Fitting a nanobody to a mixed surface on a small Bacillota protein

A surface that mixes positive, negative and oily side chains poses an awkward chemical problem: a binder must cover the oily ones while accommodating the charges beside them. The site here, on a putative Se/S carrier protein-like domain-containing protein from Bacillota, spreads such a mixture across helix, strand and loop.

The target sequence is: MKYNYITFKSVSFAMKAESILKKKGMDYKTIPVPRSISSDCGISIRFKKEDYKEIEFLLKGVYEKIYLDLEIK

The starting nanobody is: QVQLVESGGGSVQAGGSLRLSCAASGNTSSLKTMGWFRQGPGKEREGVASIHIKYGSTYYTDSVKGRFTISQDNAKNTIYLQMNSLKPEDTAMYFCAGTSISIVGPVRPSDYSYWGRGTQVTVSS

A model of the two together, with the target as the first chain:
Amino acid sequence: MKYNYITFKSVSFAMKAESILKKKGMDYKTIPVPRSISSDCGISIRFKKEDYKEIEFLLKGVYEKIYLDLEIK
Amino acid sequence: QVQLVESGGGSVQAGGSLRLSCAASGNTSSLKTMGWFRQGPGKEREGVASIHIKYGSTYYTDSVKGRFTISQDNAKNTIYLQMNSLKPEDTAMYFCAGTSISIVGPVRPSDYSYWGRGTQVTVSS
């Protein structure tokens, strides 16, 4: 199963990202960073692929890295 | 194993254009994201642009937005960098790079595993 994830440099950035997405009514899930991803912050946001463009725009300067089509085993 | 070969570098006057090409060969199905880096005299290597091979999603560093365009021809396993409105500050060795990590965002050398030998771009004022 493949998913899309956003990682952050800190919990503060992750919380800011969630606040932005919630205010915009975006469909997302806040989850622990998958073990296959390396991140300083243990929180990630999972999102739908079709929302990538809007999410990248909204979170510019807030996200650290966006992973597309990551398969978690 | 993946090999990357750049071409299209050269010398131009400020305001001119160049198009770089990077042909990939070998196990190219492992490449998820490709990009361009550059290194100017006495400077660190910096990310310029990237493209996600499957989705075509692009990212550009701020200093080249609106002037440079990254694109791909998947039938040829090739990416391009169209460089318009060139400035002397764009003078650098340009490197093609590839990664098996499916990422979009800031173009950082640590995310890339495969590298070309580079092609020189010189912009005279």

All structures and outcomes here are computed rather than measured, so real binding could differ. Numbering runs sequentially along each chain, without an antibody scheme.

Initially, the nanobody's CDR2 loop meets the target's Lys49, Tyr52, Leu68 and Asp69, while CDR3 runs along target residues 64 to 68. Each step changes the incumbent, the best nanobody so far.

What does Ser102Gly do in CDR3? Predicted affinity holds about level, and the starting design stays. The backbone hydrogen bond to the target's Leu68 survives, while serine's side-chain bond to that residue disappears, apparently at little net cost.

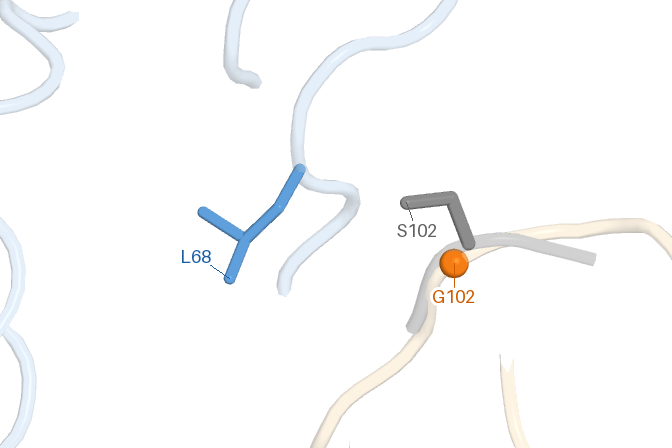
Ser102Gly is shown beside the target's Leu68, with old side chains gray, new ones orange and target residues blue. Here and below, any dashes link polar atoms that lie close in one sampled model; the text follows the consensus of the predictions, so the two can differ.

How does Ser57Tyr/Ser102Arg fare? The calculation disfavors it. The serines lie against the target's Tyr52 and Leu68, respectively, and their larger replacements may crowd the interface, but the variant has no reliable pose to check.

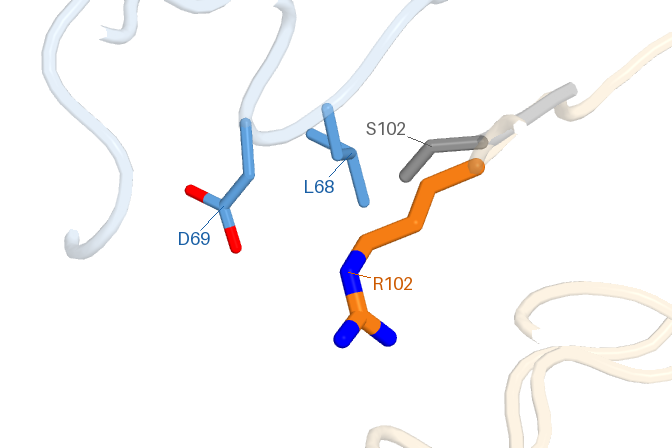
Ser102Arg is drawn with the target's Leu68 and Asp69.

Is there room for Gly105Trp in CDR3? Predicted affinity falls. The glycine only grazes the target's Tyr63, and with tryptophan the binding arrangement becomes uncertain. The loop may need glycine's small size or flexibility.

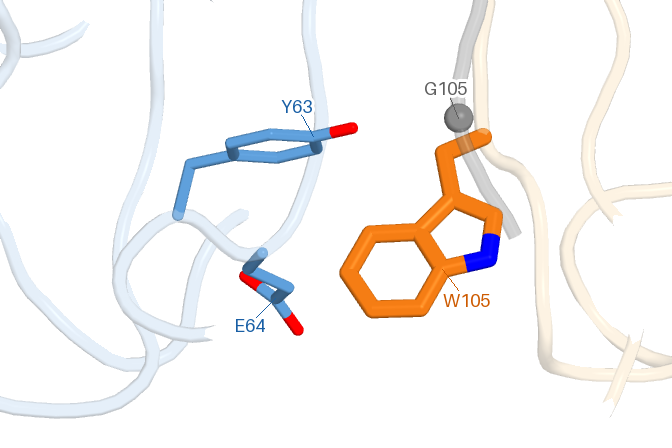
Gly105Trp appears near the target's Tyr63 and Glu64.

What about His52Asp in CDR2? The calculation has no real preference, so the incumbent stands. Histidine rests on the target's Leu68, whereas aspartate finds no lasting partner. Nearby gains may offset the losses: the binder's Tyr55 picks up Leu68 as its Val104 lets go.

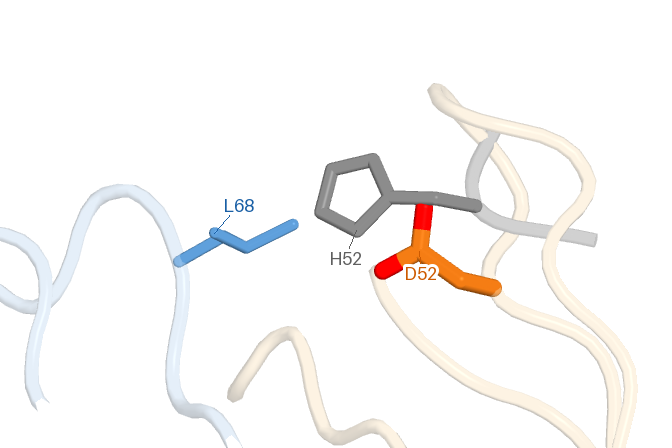
His52Asp is shown with the target's Leu68.

Does His52Asn/Val104Ile/Val107Ile make a difference? Predicted affinity barely moves, and nothing is kept. The original His52 and Val104 both touch the target's Leu68, while Val107 has no consistent contact. The variant's placement is too uncertain to explain the tie.

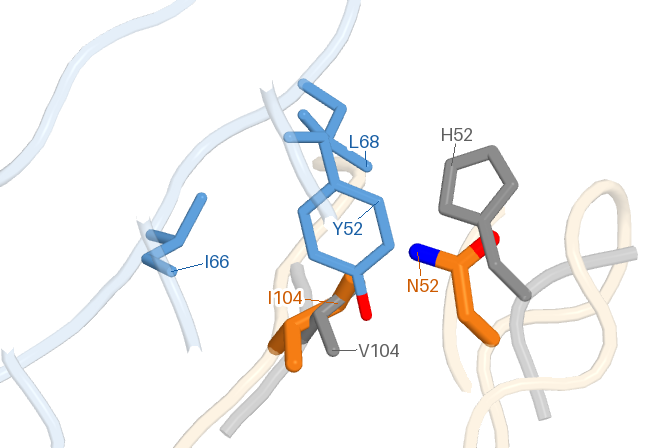
Val104Ile and His52Asn are drawn with the target's Tyr52, Ile66 and Leu68.

What comes of Ser57Met/Ser102Val/Asp111Trp? It is disfavored by the calculation, with no dependable pose. Replacing CDR3's Asp111 removes the charge that pairs with the target's Lys65, a plausible cost, though either serine replacement could also contribute.

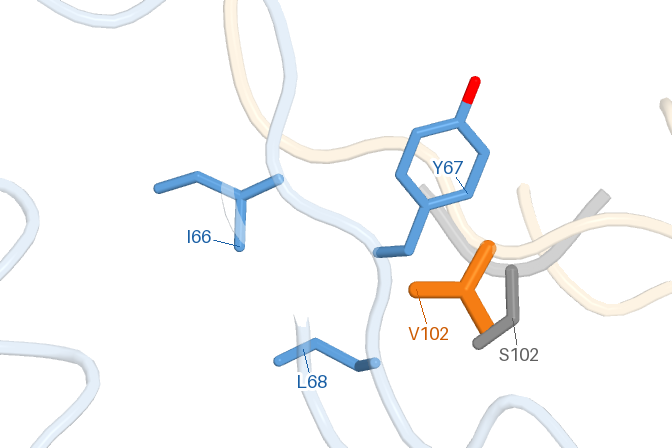
Ser102Val, laid onto the earlier design's pose, is shown with the target's Ile66, Tyr67 and Leu68.

How does the site take Ser57Thr/Val104Glu? Predicted affinity drops. The binder's Val104 nestles against the target's Tyr52 and Leu68, where a charged group would probably lose water without finding a partner. The new pose is unresolved, and threonine's share is unknown.

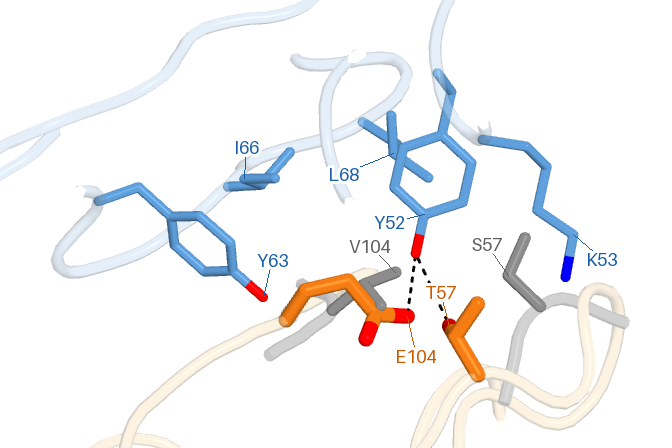
Val104Glu and Ser57Thr appear among the target's Tyr52, Lys53, Tyr63, Ile66 and Leu68.

And Ser57Asn/Ser102Glu/Val104Thr? The calculation disfavors this set and cannot place it reliably. Threonine keeps valine's shape but brings a hydroxyl to an oily contact, while glutamate adds negative charge near the target's Asp69. Either might hurt, as might the asparagine.

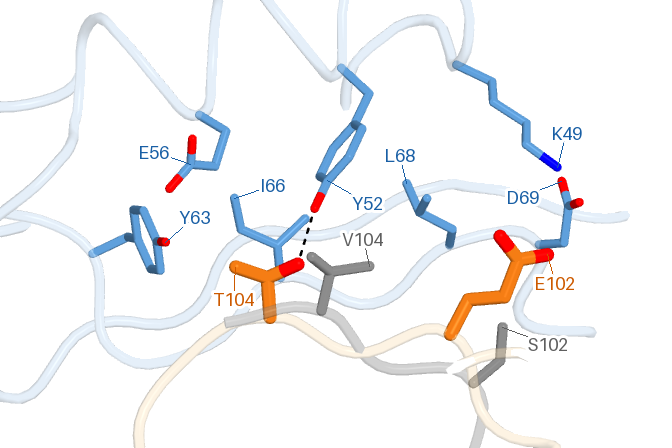
Val104Thr and Ser102Glu are drawn with target residues including Tyr52, Ile66, Leu68 and Asp69.

What happens with Lys54Glu/Ser102Gly/Arg108Glu? Predicted affinity rises sharply, making this the incumbent. In CDR2, Lys54 pairs with the target's Asp69 but sits near its Lys2; Glu54 instead forms a salt bridge with the target's Lys49, despite Asp69 remaining close. In CDR3, Arg108's bridge to the target's Glu64 gives way to a faint contact with Lys65, and Gly102 keeps the backbone bond to Leu68.

The pose also shifts. The binder's Tyr55 leaves Asp69 for the target's Tyr52 and Leu68, and its Ser57 now hydrogen-bonds to Tyr52. Acids plausibly suit this lysine-rich surface, but the gain belongs to the combination.

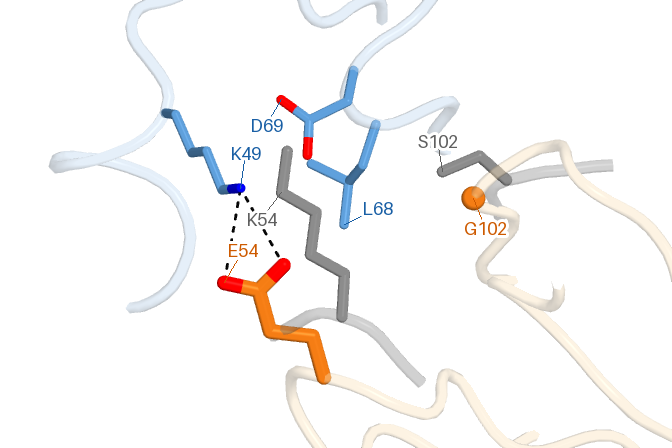
Ser102Gly and Lys54Glu are shown with the target's Lys49, Leu68 and Asp69.

Where does His52Asn/Ser110Gly lead? It is favored by the calculation and carried forward. Asparagine only brushes the target's Leu68, where histidine packed, and CDR3 position 110 has no stable contact before or after. The contacts leave this gain unexplained.

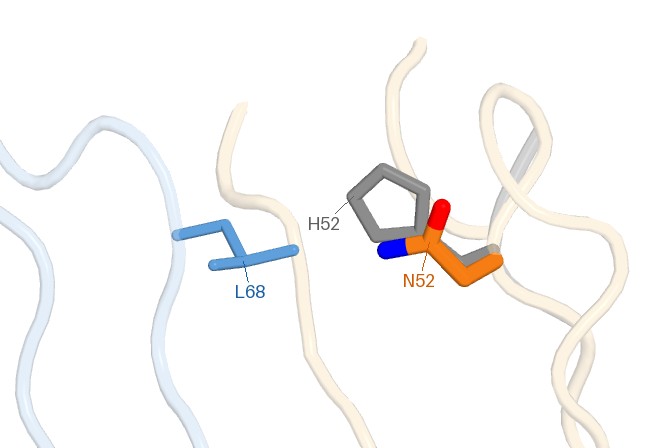
His52Asn is drawn beside the target's Leu68.

What does the reversal Gly102Ser do now? Predicted affinity falls steeply. Serine retains the backbone bond and adds packing against the target's Leu68, so lost contacts are not the explanation. Since the two residues tied in the starting design, glycine's compactness or backbone freedom seems to matter specifically in this altered setting.

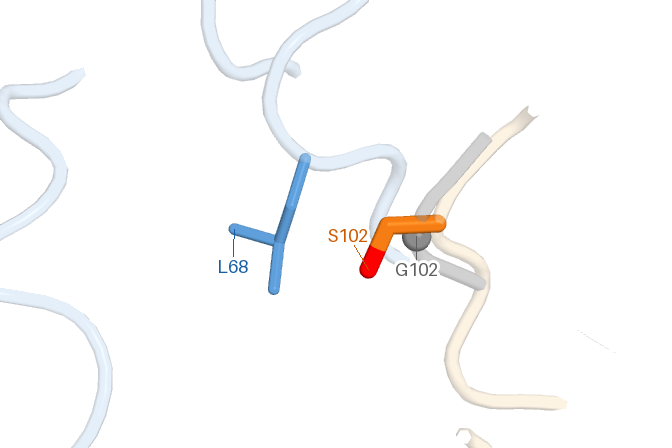
Gly102Ser appears next to the target's Leu68.

How does Val104Ile fare alone? Predicted affinity is essentially unchanged, and valine stays. Isoleucine preserves the backbone bond to the target's Ile66 and extends the packing from Tyr52 to Tyr63, Ile66 and Leu68. Touching more residues need not mean a better fit.

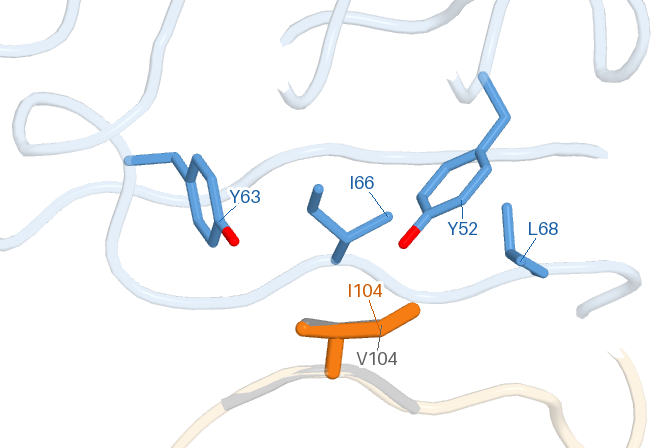
Val104Ile is shown among the target's Tyr52, Tyr63, Ile66 and Leu68.

What follows from Tyr55Leu/Ser57Pro/Glu108Tyr? The calculation strongly disfavors it. Leucine keeps the target's Tyr52 and Leu68 but loses tyrosine's contact with Lys49 and Lys53. Proline gives up the hydrogen bond to Tyr52, and the new Tyr108 merely skims the target's Glu64 and Lys65. The thinner CDR2 contact is a likely contributor, though no change is isolated.

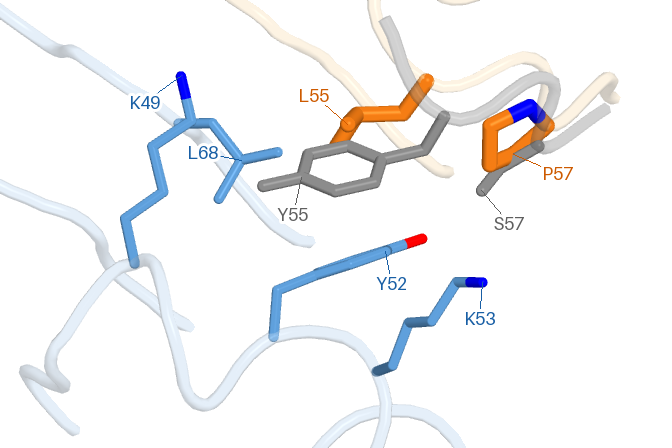
Tyr55Leu and Ser57Pro are drawn with the target's Lys49, Tyr52, Lys53 and Leu68.

What does Pro106Glu bring to CDR3? Predicted affinity rises, and this becomes the incumbent. Like proline, glutamate lies against the target's Glu64 and Lys65, but it also forms a salt bridge with Lys9. Its backbone bonds to Glu64, replacing proline's bond to Lys65. These gains appear to outweigh the repulsion from Glu64.

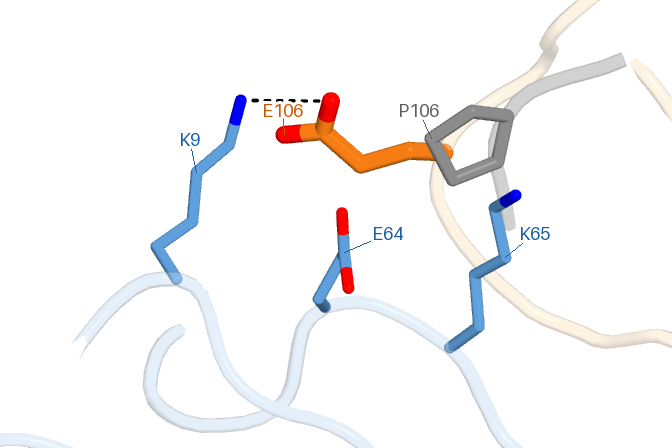
Pro106Glu is shown with the target's Lys9, Glu64 and Lys65.

How is Ser57Met/Val104Asn received? It brings a large fall in predicted affinity. Methionine trades serine's hydrogen bond for packing on the target's Tyr52 and Glu56, while asparagine trades valine's packing for hydrogen bonds to Tyr52 and Tyr63. Each site may be getting the chemistry better suited to the other.

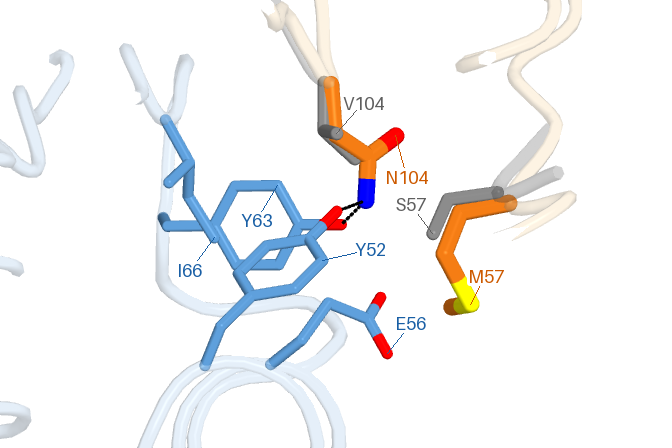
Val104Asn and Ser57Met appear with the target's Tyr52, Glu56, Tyr63 and Ile66.

What about Val104Trp/Asp111Gln? This pair is heavily disfavored by the calculation and has no trustworthy pose. Tryptophan may overfill valine's space by the target's Tyr52 and Tyr63, and neutral glutamine cannot reproduce aspartate's salt bridge to Lys65.

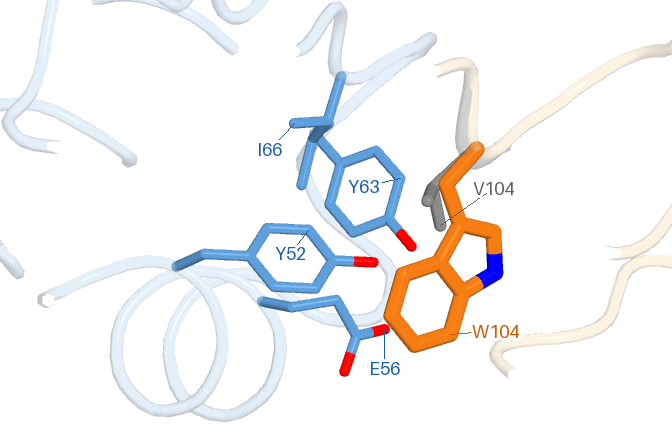
Val104Trp is drawn with the target's Tyr52, Glu56, Tyr63 and Ile66.

What does Val104Ile do alongside Glu106? Predicted affinity falls. Isoleucine keeps the target's Tyr52 and the Ile66 backbone bond but loses Tyr63, and the binder's Tyr55 slips off the target's Lys53, despite new contacts elsewhere. Given the earlier tie, tolerance for the extra carbon seems to depend on the surrounding loop.

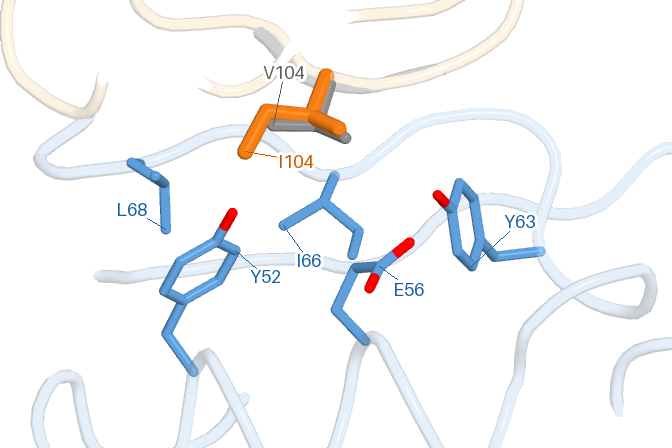
Val104Ile appears with the target's Tyr52, Glu56, Tyr63, Ile66 and Leu68.

How does CDR3 handle Ile101Arg/Gly102Asp/Gly105Glu? Predicted affinity plunges, and the pose becomes unclear. Charges replace both the isoleucine resting on the target's Tyr67 and the glycines lying along its backbone, so several causes are possible.

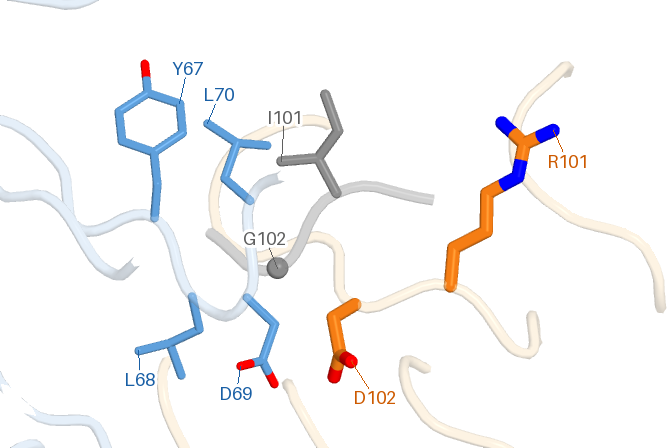
Gly102Asp and Ile101Arg are shown with the target's Tyr67, Leu68, Asp69 and Leu70.

And Gly105Glu by itself? The calculation strongly disfavors it, again without a reliable pose. The glycine lightly touches the target's Tyr63, Glu64 and Lys65. Because uncharged tryptophan also fared poorly here, limited room or backbone strain fits better than charge repulsion alone.

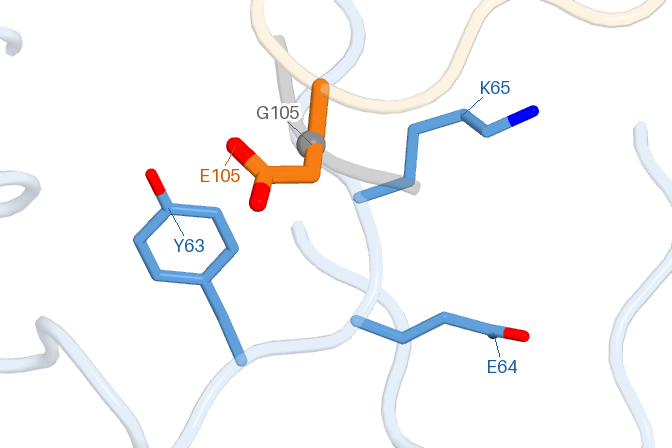
Gly105Glu is drawn with the target's Tyr63, Glu64 and Lys65.

The best design overall carries His52Asn/Lys54Glu/Ser102Gly/Pro106Glu/Arg108Glu/Ser110Gly. Its predicted affinity is far above the starting design's, and its interface is modelled with confidence.

Its sequence is: QVQLVESGGGSVQAGGSLRLSCAASGNTSSLKTMGWFRQGPGKEREGVASINIEYGSTYYTDSVKGRFTISQDNAKNTIYLQMNSLKPEDTAMYFCAGTSIGIVGEVEPGDYSYWGRGTQVTVSS

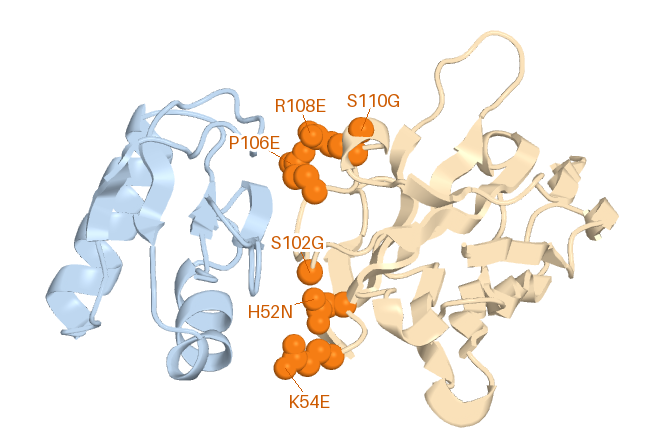
The final complex has the target in pale blue, the binder in pale orange and side chains that differ from the start as orange spheres.

The predictions favor a CDR3 that lies close along the target, with backbone hydrogen bonds from Gly102 to Leu68, Val104 to Ile66 and Glu106 to Glu64. They prefer glycine at binder positions 102 and 105 and a compact, oily valine at 104, against the target's Tyr52 and Tyr63. The binder's Ile101 and Ile103 cover the target's Tyr67, while in CDR2 the aromatic Tyr55 spreads over the helix and the small, polar Ser57 bonds to the target's Tyr52. Those four residues are retained, though none is tested alone.

Around this core, the favored design offers acids to the target's lysines: Glu54 to Lys49, Glu106 to Lys9, and Glu108 and Asp111 to Lys65. Of these, only Glu106 has its predicted benefit isolated. Placement matters, since an acid helps at 106 and hurts next door at 105. The calculations argue against adding side chains at 102 or 105 in this design, and against the sets of changes that make 104 polar or bulky, replace Ser57 or remove the charge at 111.